# Exploring a minibinder against a bacterial HIT domain protein

The starting design is a 93-residue minibinder that rests a helix, loops and a beta sheet against a bacterial HIT domain-containing protein. Every structure and binding outcome here is a computed estimate, plausible but never measured.

Target: MENRDCFYCSKDQALESLMIEITKLNVSTLYLNKDQTHKGRCIIAFDRHVRELFQLKQEERYYFIEDISNVAKVLDQLFHPDKINFAIYGDLVSHLHIHVVPKVKDSPEWGEAFVNSPKSKKYLSQKNYDDLIHEIKIGLKQGGILNGLT

Starting binder: NLRAEIIQEDTGEIEFSPELRQKLRDRLEQKGPPAEGQEVPFMVIIHDENGEQEPVFVHLLRLPNNEATLDLSITDDDDKVIATGRARVRYTQ

Predicted complex (target, then binder):
């Protein structure tokens, strides 16, 4: 029921219009958000269709946090942010996912929640998306999170 | 062209269905072989007879000679292990 109507489950054109799959992690999948108004914004979606953190089994919950932490470390190394923000929503897309957003002190949103749906979108060229994905994958490999992928 | 092959199964309660085998192979090939002695967790999702998702949690231990063991478990909603399985895999180019 929810699985067939969920774009994280179906991985259809609705998902592809919003984000680009980077790689699978331990229990989740890492995506690059196409709207890069918040530079480096990624999304980590849990691989099984669940709505809430408390519905995760203990081992799933442990490694979901590990996946999030590992990605955040790579984004820290790549973007050198002053802070990384994390947000779990789900009002419209209930499949458990978390936004991972590097922030700098020069940001107009410093000290406040980042704007989830910016009025003005910032898209990159395909080459720039590919380069960024490549850099993220390199960081994941150097951290021992991925092996044999580049 | 990394490939992974399941070369032995010591099945307990988990049946190594074609779906499970393919899901394991795909994940092993996507992650690549870790360093010898390294233990790596991951999850694959298969479907039961009702079409419902069933997570299978996998602990991989890298062995010498391009091999690894996989320890598989399925838990119920109370985190109780209700099925286990074990496999040996080989990586090849």
């Amino acid at each position: 029921m929810e699985n067939r109507d969920c774009f994280y489950c179906s991985k259809d054109q609705a998902l592809e219009s919003l984000m680009i799959e980077i790689t699978k992690l331990n229990v989740s999948t890492l995506y690059l958000n196409k709207d890069q108004t918040h530079k480096g914004r990624c999304i980590i979606a849990f691989d099984r269709h669940v709505r809430e953190l408390f519905q995760l089994k203990q081992e799933e919950r442990y490694y979901f946090i590990e996946d999030i932490s590992n990605v955040a470390k790579v984004l820290d190394q790549l973007f050198h942010p002053d802070k990384i923000n994390f947000a779990i929503y789900g009002d419209l897309v209930s499949h458990l996912h978390i936004h991972v957003v590097p922030k700098v002190k020069d940001s107009p949103e410093w000290g406040e929640a980042f704007v989830n749906s910016p009025k003005s979108k910032k898209y990159l060229s395909q080459k720039n998306y590919d380069d960024l994905i490549h850099e993220i994958k390199i960081g994941l490999k150097q951290g021992g999170i991925l092996n044999g992928l580049t | 062209n990394l490939r992974a092959e399941i070369i032995q199964e010591d099945t307990g309660e988990i049946e190594f269905s074609p779906e499970l085998r393919q899901k394991l192979r795909d994940r092993l090939e996507q992650k690549g072989p870790p360093a010898e002695g390294q233990e790596v967790p991951f999850m694959v999702i298969i479907h039961d007879e009702n079409g419902e998702q069933e997570p299978v949690f996998v602990h991989l231990l890298r062995l010498p000679n391009n091999e690894a063991t996989l320890d598989l478990s399925i838990t119920d909603d109370d985190d109780k292990v209700i099925a286990t399985g074990r496999a040996r895999v080989r990586y090849t180019q």

On the binder's first helix, R27 and Q30 meet the target stretch from T23 to N26, and the following loop touches target N147. The binder's sheet sets M43, I45, Q53, P55 and F57 against a surface that includes target V27, F46, R48, K57 and E59. Below, residues belong to the binder unless assigned to the target, and each mutant is made from the current lead, the best design so far.

## 1. R27E and Q53E

Does the R27E/Q53E mutant bind more tightly or more loosely than the starting design?

Result: Far more loosely, by prediction. R27 normally lies against target K24 and hydrogen-bonds to the nearby backbone, while Q53 meets target R48 and H49. Glutamate cannot donate hydrogen bonds as these side chains can, which may matter, but the mutant cannot be placed reliably on the target.

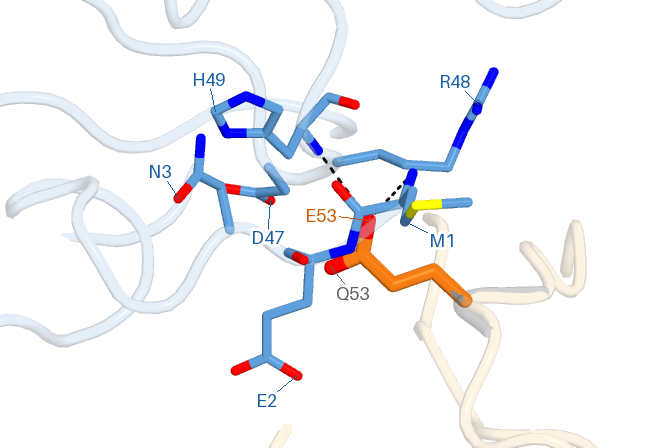
Q53E near target R48 and H49, with the old side chain gray, the new one orange and target residues blue. Throughout, dashed lines are the polar contacts of just the one model drawn; the discussion ignores those that don't recur across predictions.

## 2. R27H and D79K

Would dropping R27H/D79K mean missing a better binder?

Result: No, predicted binding declines sharply. Histidine may be too short to replace R27's bonds to the target backbone, and lysine reverses the charge of D79, a loop residue bonded to the backbone of target Q58. The modelled complex is too uncertain to confirm either idea.

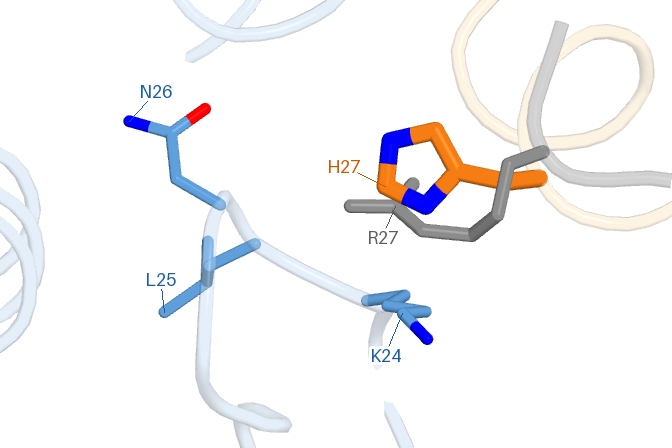
R27H beside target K24, L25 and N26.

## 3. P55N and D77T

Does P55N/D77T hold the target more tightly?

Result: Seemingly not; its computed grip loosens greatly. P55, in the third strand, nestles against target R48 and K57, whereas D77 only grazes target K57. Losing proline's compact nonpolar ring is a plausible cause, though no dependable arrangement emerges for the mutant.

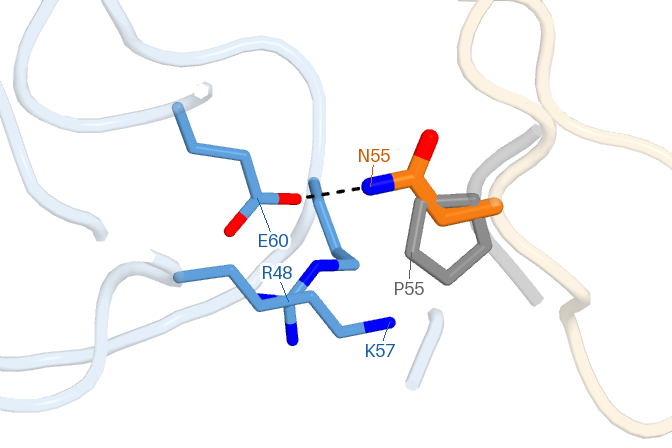
P55N among target R48, K57 and E60.

## 4. K31Q and D79G

Is K31Q/D79G tolerated without loss of affinity?

Result: No, predicted affinity falls. Q31 gives up lysine's hydrogen bonds with target N26 and N147, and G79, lacking a side chain, scarcely reaches target Q58. R27 and Q30 also lose contacts, and either mutation could be responsible.

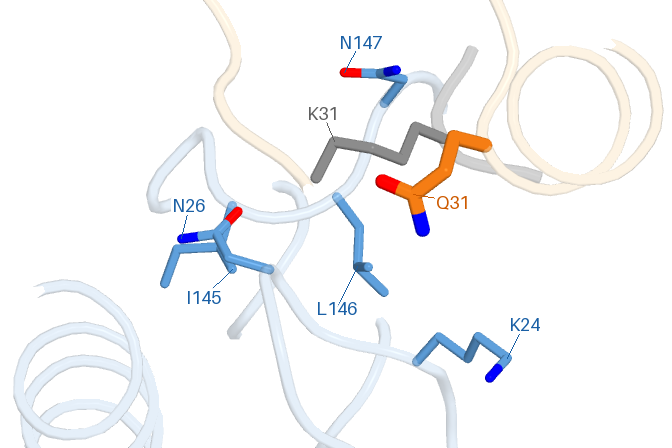
K31Q near target K24, N26, L146 and N147.

## 5. K31L and M43L

Is K31L/M43L a tighter or a looser binder than the current lead?

Result: Neither; it is predicted to bind about as well, and is not kept. L31 trades bonds with target N26 and N147 for a backbone bond with target G148. In the second strand, L43 loses methionine's contact with target E60 but still covers target V27 and F46, suggesting that this nonpolar patch accepts either side chain.

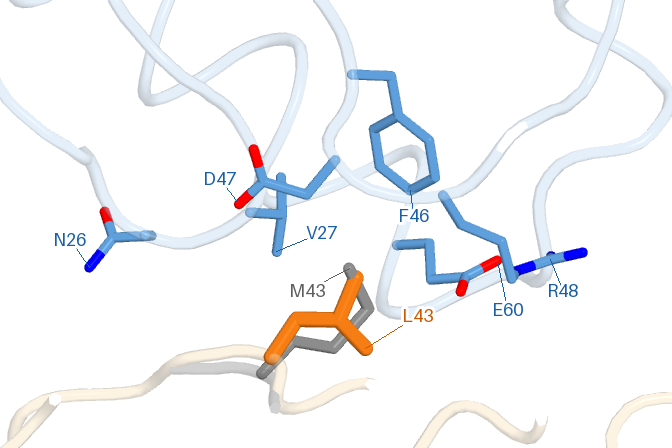
M43L beside target V27, F46 and E60.

## 6. K31R and P33R

Would leaving out K31R/P33R mean overlooking a better binder?

Result: Yes, it is predicted to bind better and becomes the current lead. R31 lets go of target N26 but hydrogen-bonds to target G144, I145 and N147. Where P33 only brushed target N147, R33 bonds to target T150. Long hydrogen-bond donors seem to suit the target's C-terminal tail, although neither arginine is tested alone.

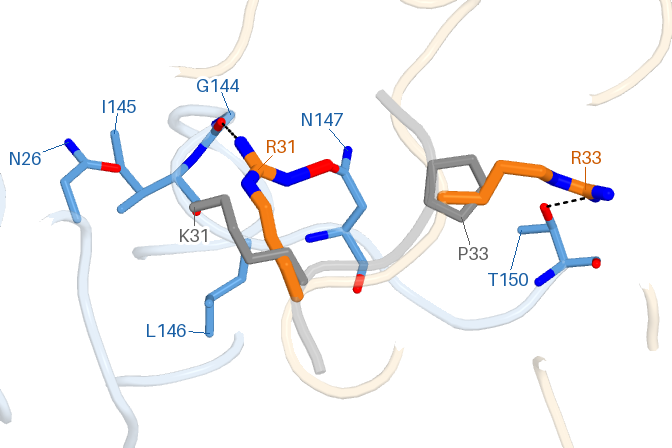
K31R and P33R with target G144, I145, N147 and T150.

## 7. Q30D and D76P

Does Q30D/D76P take a firmer hold of the target?

Result: Apparently not; its modelled hold is far weaker. The shorter D30 loses glutamine's hydrogen bond to target T23, and M43 parts from target E60. Position 76 hardly meets target K57 before or after, though proline might strain its loop.

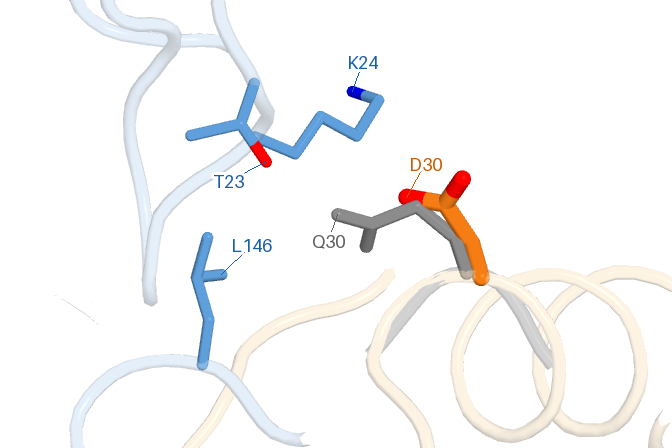
Q30D beside target T23 and K24.

## 8. R33L and F57Y

Can the binder accept R33L/F57Y without losing affinity?

Result: No, a large loss is predicted. Leucine cannot reproduce R33's hydrogen bonds to target T150. Y57 gains a bond to target E60 but leaves target V27 and Y63, so its hydroxyl may draw the ring away from useful nonpolar packing.

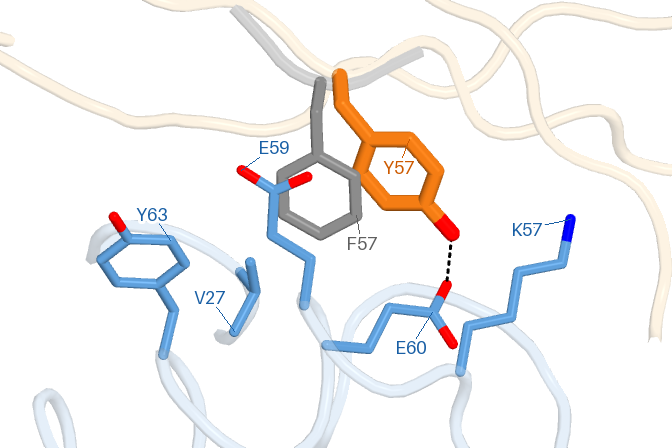
F57Y among target V27, K57, E59, E60 and Y63.

## 9. G32S and P34V

Does G32S/P34V bind more tightly or more loosely than the current lead?

Result: More tightly, by prediction, so both mutations join the two arginines in the current lead. Both loop positions previously just skimmed the target's tail. Now S32 makes a backbone bond with target G148, and V34 rests against the same residue. Q30 also reaches target L149 and T150, while L2 and R31 give up some contacts. Replacing glycine and proline may reshape the loop to follow the tail more closely.

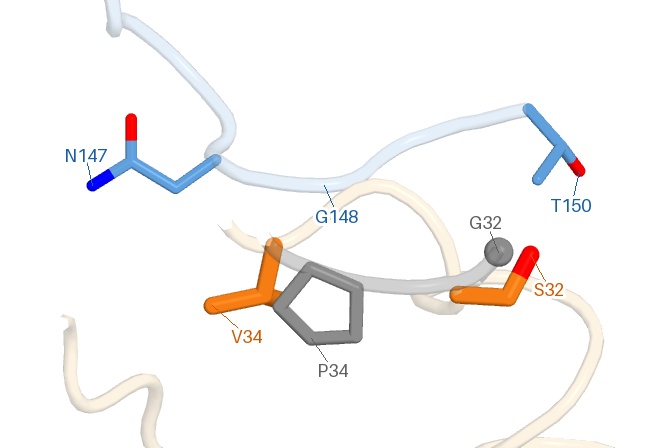
G32S and P34V alongside target N147, G148 and T150.

## 10. E52D and Q53R

Would discarding E52D/Q53R cost us a better binder?

Result: No, computed binding drops steeply. Q53 fits against target M1, E2 and R48 and bonds to the backbone of target H49. Arginine loses all of this, perhaps through its bulk or repulsion from target R48. D52 gives up only a faint contact with target M1, while H47 loses its bond to target E2.

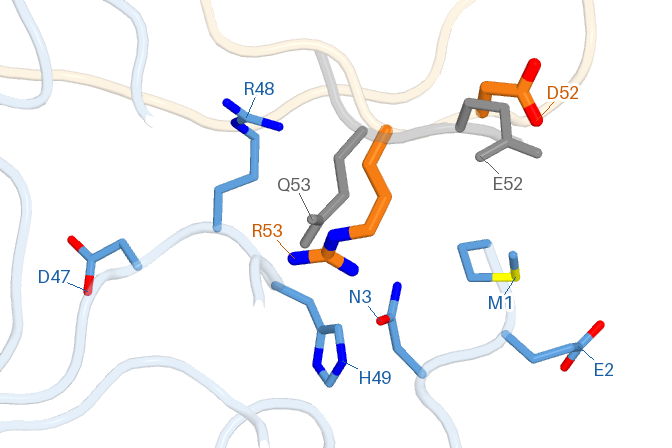
Q53R and E52D near target M1, E2, R48 and H49.

## 11. R31F and S73R

Does R31F/S73R grip the target more firmly?

Result: Seemingly not; its predicted grip loosens. F31 lacks arginine's donor groups and loses the bonds to target N26 and N147, along with packing against target L146. Q30 sheds bonds too. In the fourth strand, R73 turns a marginal contact with target E59 into a salt bridge, which apparently does not compensate.

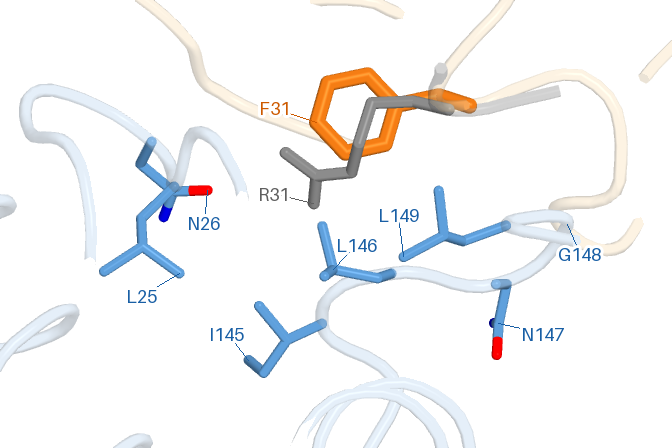
R31F near target N26, I145, L146 and N147.

## 12. Q30P and D79G

Does affinity survive Q30P/D79G?

Result: No, modelled affinity falls a long way. Q30 links target T23 and K24 to the tail, whereas proline makes only glancing tail contacts and may distort the helix. Neighbouring R31 loses its hold as well, and G79 again forfeits the bond to target Q58.

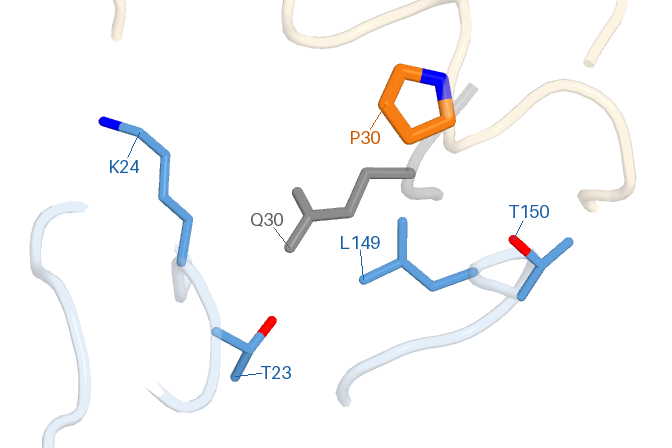
Q30P with target T23, K24, L149 and T150.

## 13. R33A and P55F

Compared with the current lead, is R33A/P55F tighter or looser?

Result: Much looser, according to the prediction. A33 keeps its contacts with target G148 but no longer reaches target T150. F55 retains target R48 and loses target K57, while I45 and Q53 both come away from target R48. The larger ring may disturb how the sheet sits.

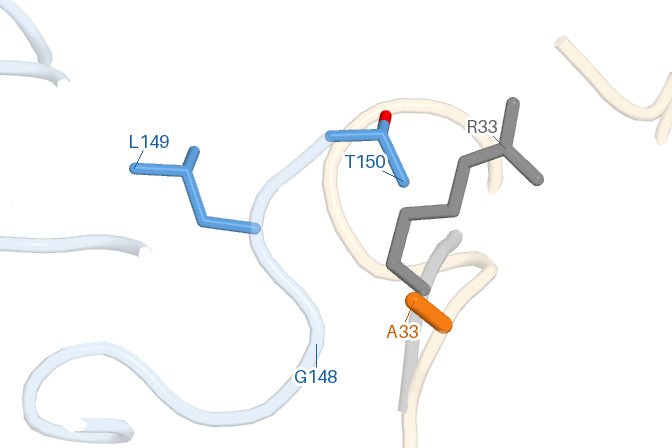
R33A beside target G148, L149 and T150.

## 14. Q30V and E52M

Would skipping Q30V/E52M mean passing over a better binder?

Result: No, it is expected to bind far worse. V30 preserves the backbone bonds to target T150 but loses target T23, K24 and L149. M52 settles more closely on target M1 than glutamate does, seemingly too little to offset the loss of glutamine's reach and polar tip.

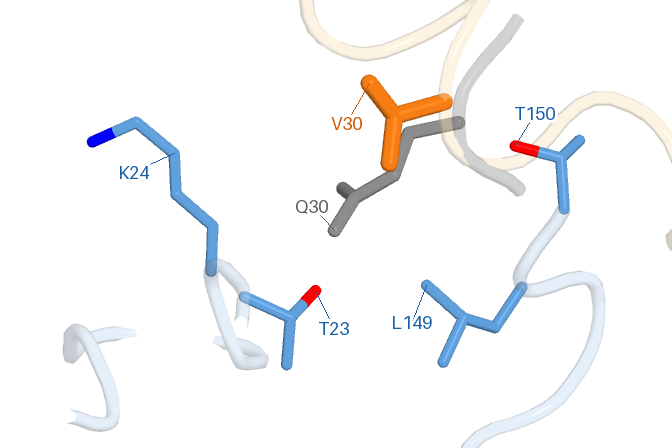
Q30V near target T23, K24, L149 and T150.

## 15. L61E and T75S

Does L61E/T75S cling to the target more tightly?

Result: Apparently not; its computed grip stays similar, and the current lead stands. Position 61 has no lasting target contact as either residue. Position 75 bonds to target K57 through its own backbone, which probably explains why serine serves as well as threonine.

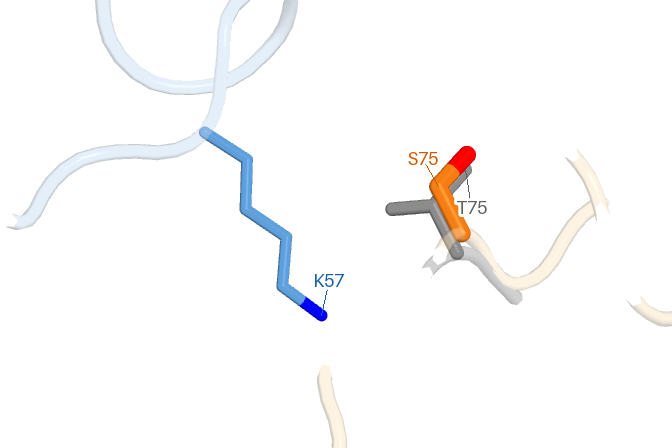
T75S beside target K57.

## 16. S32G and R33V

Is S32G/R33V tolerated with affinity intact?

Result: No, predicted affinity is far lower. Restoring glycine removes position 32's bond with target G148. V33 keeps its backbone bond but loses arginine's packing against target G148 and T150, and Q30 detaches from the tail. A more flexible loop and a shorter side chain may both contribute.

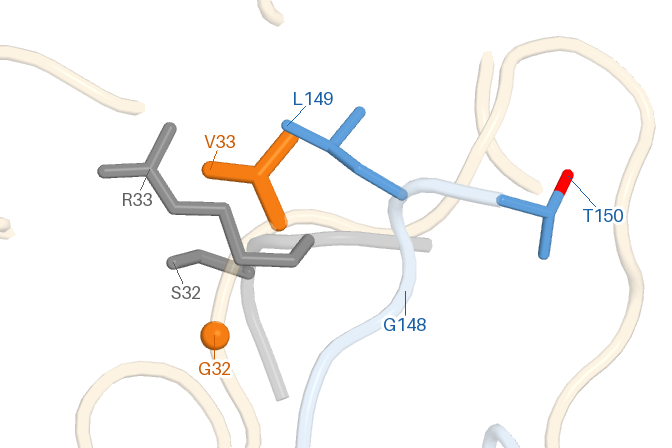
R33V and S32G alongside target G148, L149 and T150.

## What does this target want from a binder?

The best design overall is mutant 9, which carries K31R, G32S, P33R and P34V. It is predicted to bind far better than the starting design, with a confidently modelled interface.

Final binder: NLRAEIIQEDTGEIEFSPELRQKLRDRLEQRSRVAEGQEVPFMVIIHDENGEQEPVFVHLLRLPNNEATLDLSITDDDDKVIATGRARVRYTQ

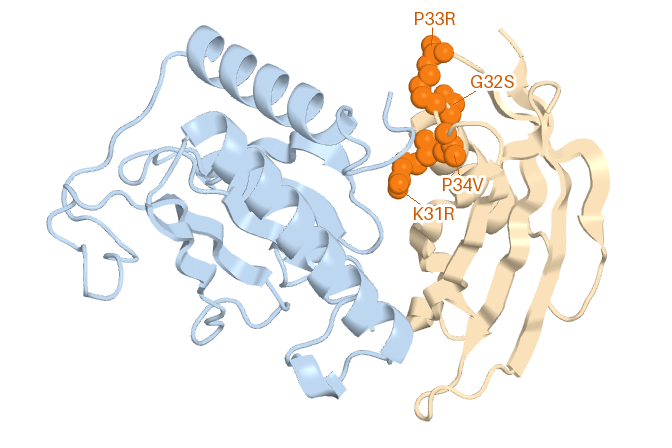
The whole final complex, with the target pale blue, the binder pale orange and side chains that differ from the start as orange spheres.

The predictions favor a loop that follows the target's C-terminal tail, with arginines at 31 and 33, serine at 32 and valine at 34 supplying hydrogen bonds and close packing. In the helix, they favor the long polar side chains of R27 and Q30 against target T23 to L25.

On the sheet, the preferred pattern is methionine or leucine at 43 and phenylalanine at 57 over target V27, a compact proline at 55, and neutral glutamine at 53 beside target R48. Aspartate at 79 holds the backbone of target Q58, while positions 61 and 75 accept the changes tried.

Because mutations come in pairs, each preference is an inference. With that caution, the predictions argue against charge at 53, shorter side chains at 27 or 30, swapping R33 for a small or nonpolar residue, and replacing P55 or D79. They also discourage gaining an isolated salt bridge or hydrogen bond at the expense of established contacts.